The target is a SLAP domain-containing protein from Bacillaceae, possibly just one domain of it: MQKLQFEASWEQAIAIKDRELITDIFQNSKVGDGQSIRLEPIWEAMNYKGEILITVLIHNFTDTELTFQNQKLTYIEKESIIAEHIFTVPKLIIKPISSTPWTFIFPIESLIRKEICGNGQLEMETKHL

Our starting binder is a 91-residue minibinder: MDYPIEVEESGFKLEVFLEPDKEEGGQNIAIYLFDKEINTVVANIGEYPLKEVKSKKQLKKLMLKGLKEVIKENPKKKKELEELYEKLKKV

In silico complex, binder last:
């Protein structure tokens, strides 16, 4: 059975209302349609420097650990690619059959569009050897 | 907004963001606690309609209030977060 698990720093700092929101999203999450990994949207924001903050619930439906090393992520709203960046996050490890929230920050140089409207999707590049 | 506040201390950073208000439309100010070691946001400590925040002084008060609540809920990192709080007071 899928488990909701917070990374240690999130556990220490997360506000009660954010924990409740993420728990509700997790409880209402649909089983993927054959996907092994899904990045479910939680919220998005832009700081005054123009960086885009994308927070997702990362679902690992596999029986192996999920890590992020040289992983390209693309943020898309409707038909537009907003930003694209390669992330390495050594401390982010998603246990088997577990869902974990995380925030990815897209630096200014990764932006293709300068504004966000919300309701977008974060997509992982599928790696092939 | 013409008065962004950003403060960092003891491995944490507090930063102001604008985000869409998905329920009401318009924009909100979101105040995020950032863990510098992993370079990511670990908490939203406050969220307010942009139109309701009219000065840097008001924004600072909201940030102090929100951080105080996080400190109460997080005894493991209390010292570090209190150091961040004291630095924010000086902004």

Let's look at the site. The target offers a strand running from Trp43 to Asn47, with Leu53, Trp102, Thr103 and Ile105 nearby, and a stretch of helix and loop from Ser9 to Asp18. Lys49 and Lys91 add positive charge from loops. The binder meets this surface mainly with its strands and the loops between them.

All the structures and binding effects here are model predictions, and experiments might show otherwise. We compare each mutant with the reference, meaning the best design so far.

We begin with p.Phe17Trp, which is predicted to leave binding about the same. Phe17, on the binder's second strand, lies against the target's Ala45, Met46, Asn47 and Leu53. The larger indole keeps those neighbors and reaches Glu51 and Ile52 as well. There seems to be room for it, but the wider contact brings no clear benefit, and the reference stays.

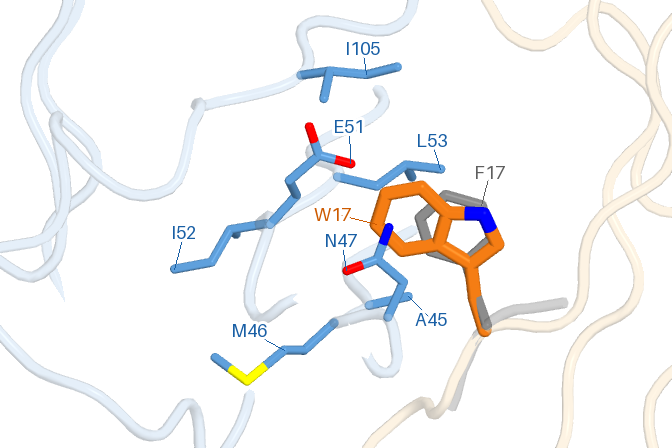
p.Phe17Trp amid target Ala45 to Asn47 and Glu51 to Leu53, with the old side chain gray, the new one orange and target residues blue. These views use one predicted model apiece and draw its polar contacts as dashes; some don't hold up in repeat predictions, and the text doesn't count them.

With p.Leu33Phe, we again expect little change. Leucine on the binder's third strand only grazes target Ala13, while phenylalanine rests against it. A methyl group probably offers a ring too little surface to matter, and the edit is set aside.

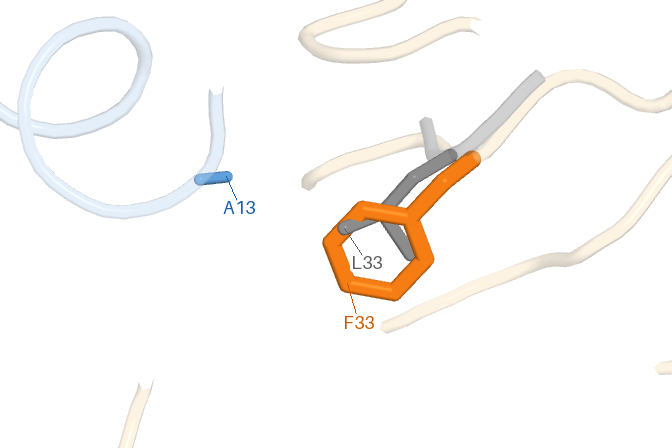
p.Leu33Phe beside target Ala13.

The edit p.Pro4Ala is computed to be roughly neutral. Either residue in this binder loop touches target Tyr48, and in the mutant the binder's Tyr3 and Glu6 also lean on that ring. The contact apparently doesn't need proline, though the reference keeps it.

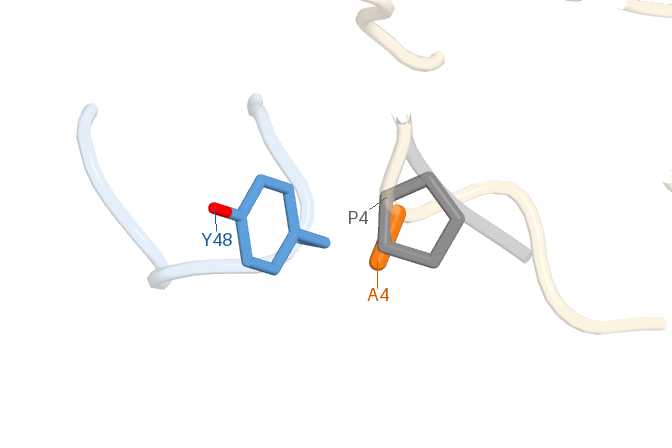
p.Pro4Ala beside target Tyr48.

Next, p.Pro20Ile is expected neither to help nor to hurt. Proline on the second strand touches target Cys117. Isoleucine spreads onto Glu44, Ala45, Ile116 and Gly118 too and, having the amide hydrogen that proline lacks, can form a backbone hydrogen bond with Glu44. But binder Lys22 loses its salt bridge to that glutamate, and binder Glu19 leaves Ala45. Gains and losses may cancel, and we keep proline.

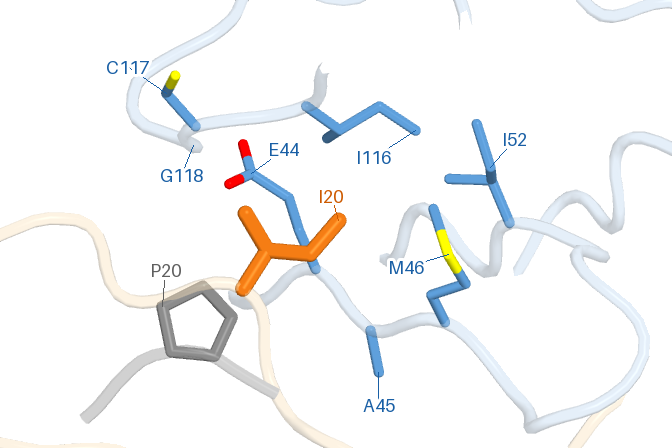
p.Pro20Ile with target Glu44 to Met46 and Ile116 to Gly118.

Now p.Ala43Ser, which is predicted to strengthen binding greatly. Alanine on the binder's fourth strand simply rests on target Ala13. Serine sits against Ile14 and hydrogen-bonds to Asp18 and the backbone of Ala15, while binder Asn44 gains a backbone bond to target Lys17. A small hydroxyl plausibly suits this loop because it satisfies polar groups without crowding them. This mutant becomes the reference.

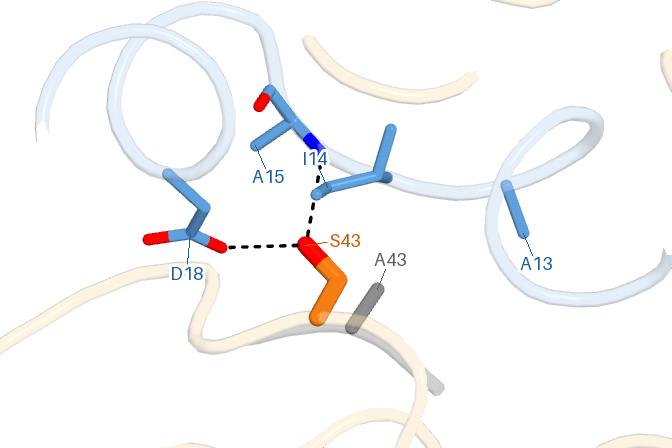
p.Ala43Ser with target Ala13, Ile14, Ala15 and Asp18.

The edit p.Glu73Ile is expected to hurt badly. From the binder's helix, Glu73 lies against target Ile16 and hydrogen-bonds to its backbone. Isoleucine's side chain cannot make that bond, and it only brushes target Gln12, Ala13 and Ile14. Even beside a hydrophobic residue, the useful partner appears to be the backbone, so glutamate stays.

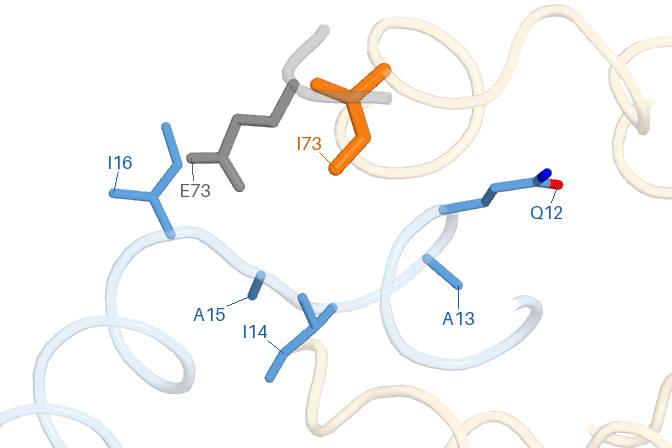
p.Glu73Ile near target Gln12 through Ile16.

Together, p.Phe17Trp and p.Lys22Pro are predicted to improve binding. Tryptophan again extends to target Glu51 and Ile52, and now to Ile105. In the binder loop after the second strand, proline gives up lysine's salt bridge with target Glu44 and settles against Asn119, perhaps stiffening the loop. Tryptophan alone was neutral, but that was before Ser43, and proline is never tested alone, so we can't divide the credit. Both edits enter the reference.

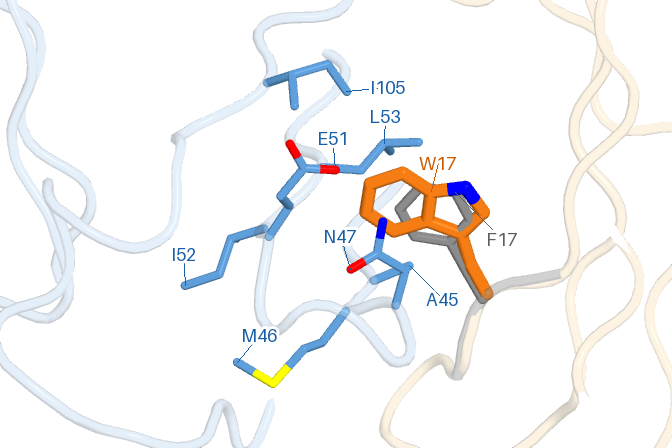
p.Phe17Trp with target Ala45 to Asn47, Glu51 to Leu53, and Ile105.

Then comes p.Val42Ala, computed to be strongly unfavorable. Valine on the fourth strand nestles against target Trp10 and Ala13. Alanine loses Trp10 and makes only glancing contact with Ala13 to Ala15, and neighboring binder contacts with target Ser9, Gln12 and Ile14 also go. Valine's branched side chain probably fills a space that helps seat this whole region. We retain it.

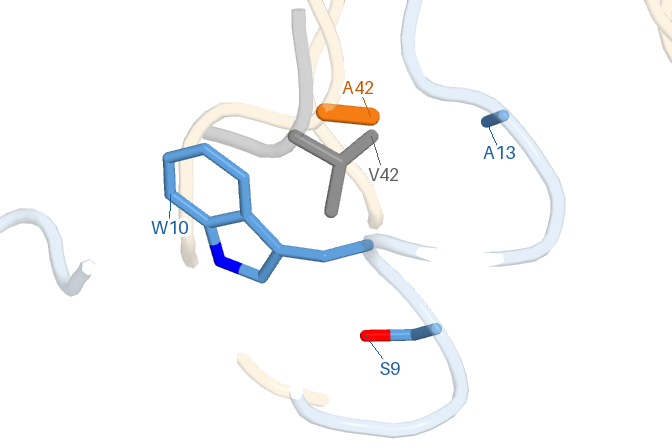
p.Val42Ala with target Ser9, Trp10 and Ala13.

For p.Ser43Glu, binding is predicted to weaken sharply. The mutant cannot be placed on the target with any confidence, so we have no new contacts to read. Serine was bonding to target Asp18 and the Ala15 backbone, and a longer, negative side chain would likely crowd that loop and repel the aspartate. Serine remains.

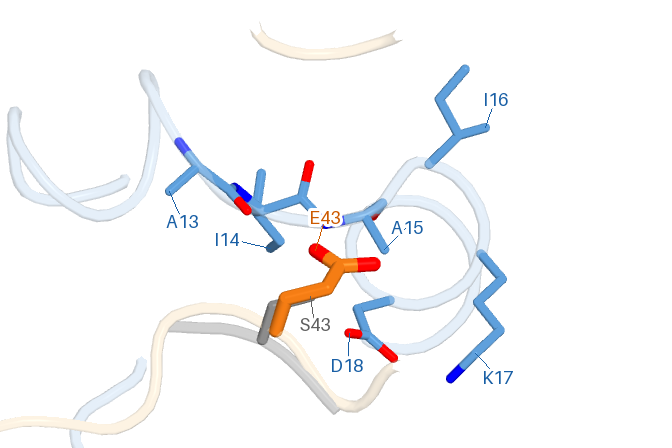
p.Ser43Glu, laid onto the reference's pose, with target Ala13 through Asp18.

The edit p.Ile38Asp is expected to help. Isoleucine, in the loop between the binder's third and fourth strands, touches target Glu7, Ser9, Lys91 and Trp102. Aspartate stays against Ser9 and Trp102, forms a salt bridge with Lys91, and hydrogen-bonds to Ser9 as binder Asp35 gives up its own bond there. These partners suit a carboxylate, although the gain could also come from relieving the loop of a side chain that branches close to the backbone. This is our new reference.

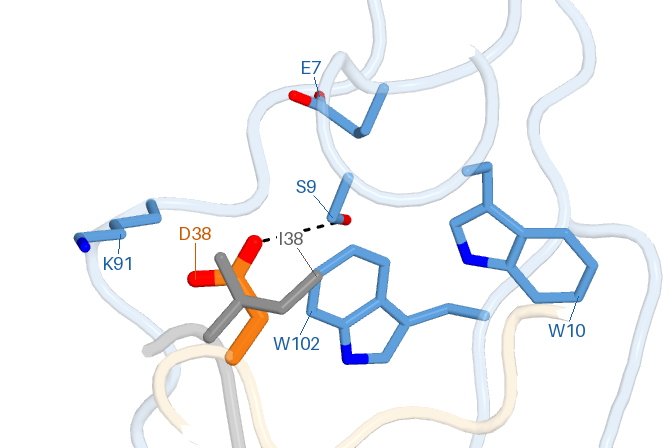
p.Ile38Asp with target Glu7, Ser9, Trp10, Lys91 and Trp102.

At the binder's amino terminus, p.Met1Leu is computed to make little difference. Methionine hardly reaches target Tyr48, and leucine has no lasting contact with the target. There seems to be little to lose, and the reference is unchanged.

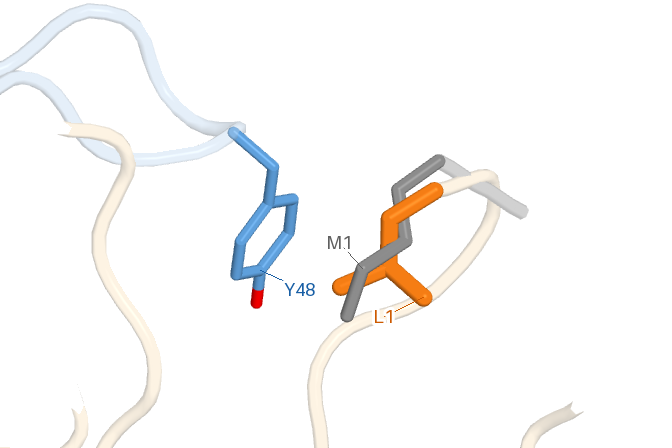
p.Met1Leu near target Tyr48.

On the first strand, p.Glu6Tyr is predicted to impair binding severely. Glutamate forms a salt bridge with target Lys49, whereas the uncharged tyrosine merely skims Tyr48. This edge of the site appears to reward charge pairing, and the ring finds nothing to replace it. We keep Glu6.

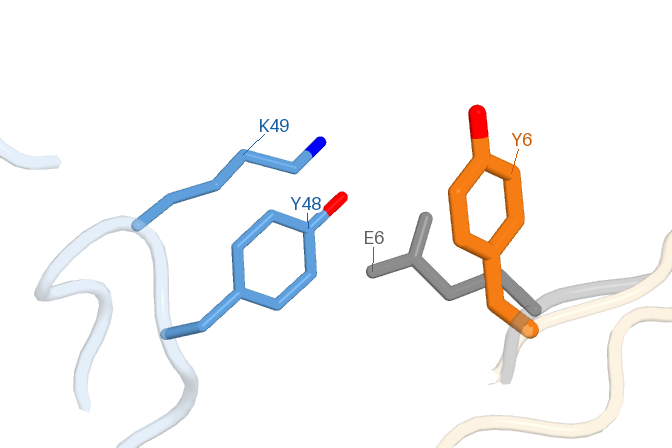
p.Glu6Tyr with target Tyr48 and Lys49.

Back at the terminus, p.Met1Ile is expected to hurt a great deal. Like leucine, isoleucine loses the faint touch on target Tyr48 and finds no stable partner. Since leucine was tolerated, the contacts don't explain this result. Methionine stays.

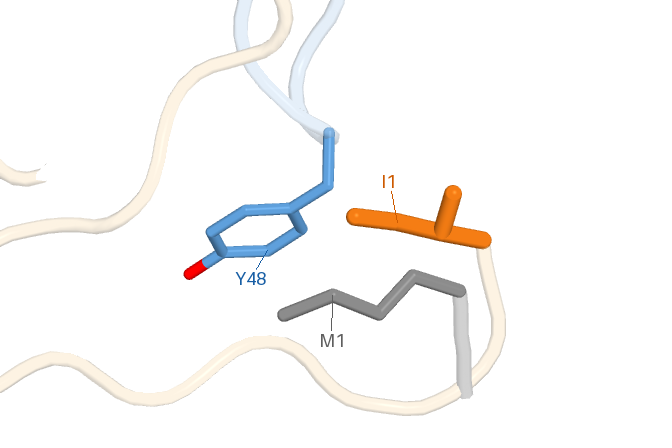
p.Met1Ile near target Tyr48.

The pair p.Phe34Val and p.Glu37Ala is computed to be highly unfavorable, and no reliable placement emerges for this mutant. In the reference, Phe34 on the third strand covers target Leu53, and Glu37 in the following loop pairs with target Lys91. The edits shrink a hydrophobic side chain and remove a charge at once. Either could be responsible, and neither is carried forward.

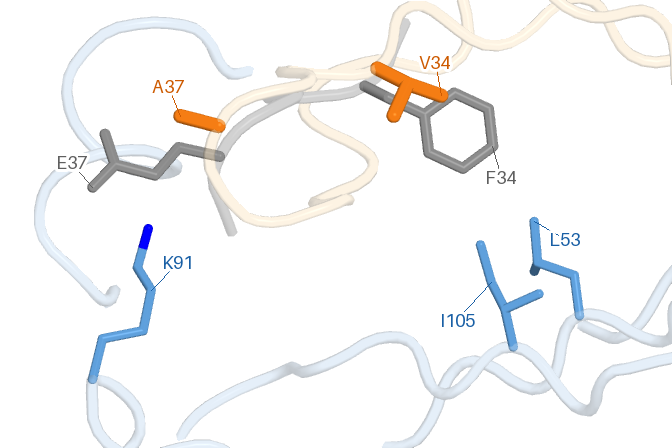
p.Phe34Val and p.Glu37Ala with target Leu53, Lys91 and Ile105.

Combining p.Glu73Val with p.Asn74Phe is predicted to weaken binding substantially. At the end of the binder's helix, Glu73 bonds to the backbone of target Ile16, while Asn74 bonds to that of Ile14 and touches Ala13. Both hydrophobic replacements lose these contacts and just graze target Gln12. Given what isoleucine did at position 73, losing glutamate might be enough, so the part played by phenylalanine is unresolved. The reference stands.

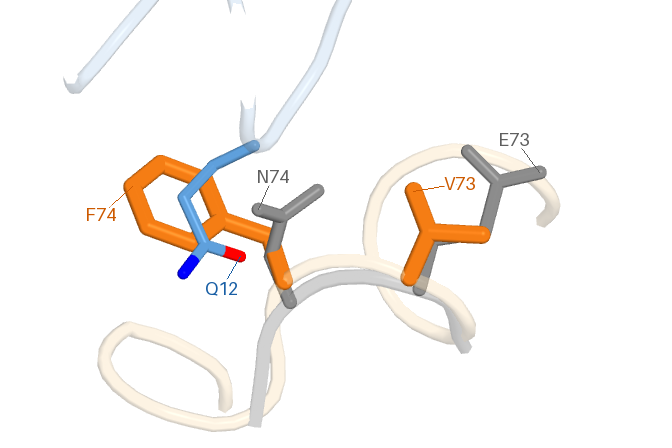
p.Glu73Val and p.Asn74Phe near target Gln12, with the old binder laid onto the new pose.

With p.Asp38Met, predicted binding is essentially unchanged. Methionine gives up the hydrogen bond to target Ser9 and the salt bridge, but lies along target Lys91 and Trp102, and binder Val41 gains a backbone bond to target Trp10. So charge is apparently not essential here. Packing may substitute for it, or both residues may fit the loop better than the branched isoleucine did. We keep aspartate.

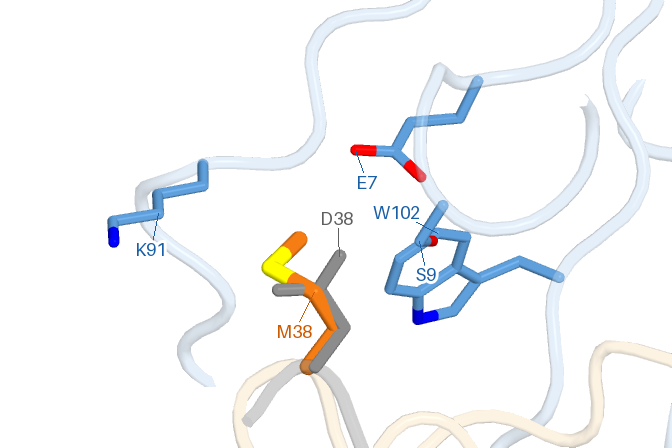
p.Asp38Met with target Glu7, Ser9, Lys91 and Trp102.

That leaves a best design carrying p.Phe17Trp, p.Lys22Pro, p.Ala43Ser and p.Ile38Asp. It has a confidently modelled interface and is predicted to bind far better than the start.

Here is its sequence: MDYPIEVEESGFKLEVWLEPDPEEGGQNIAIYLFDKEDNTVVSNIGEYPLKEVKSKKQLKKLMLKGLKEVIKENPKKKKELEELYEKLKKV

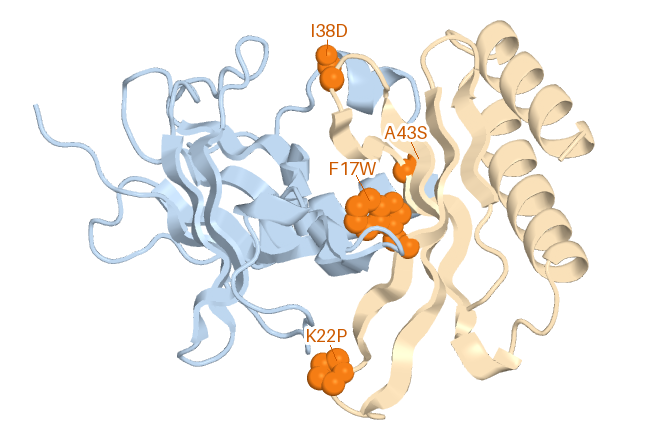
The final complex, with the target pale blue, the binder pale orange and side chains that differ from the start as orange spheres.

So what does this target want? Above all, the predictions favor polar groups that meet the backbone of its Ala13 to Ile16 stretch: a small hydroxyl at binder position 43 and glutamate at 73, with Asn74 alongside. Next to them, they favor a valine-sized hydrophobic side chain at 42, against target Trp10 and Ala13.

Over the target's Ala45 and Leu53, the favored design places aromatic rings at binder positions 17, 32 and 34, with Trp17 supported only in company with Pro22. The predictions also favor an acid at binder position 6, facing target Lys49. Near target Lys91 and Trp102, either aspartate or methionine serves at binder position 38, beside the retained Glu37.

They argue against a long acid at binder position 43, trimming Val42, making 73 hydrophobic, trading Glu6 for a ring, or cutting back Phe34 and Glu37 together. Isoleucine at position 1 is also disfavored, for no evident reason. And simply touching more of the target, as larger residues do at binder positions 20 and 33, brings no predicted gain.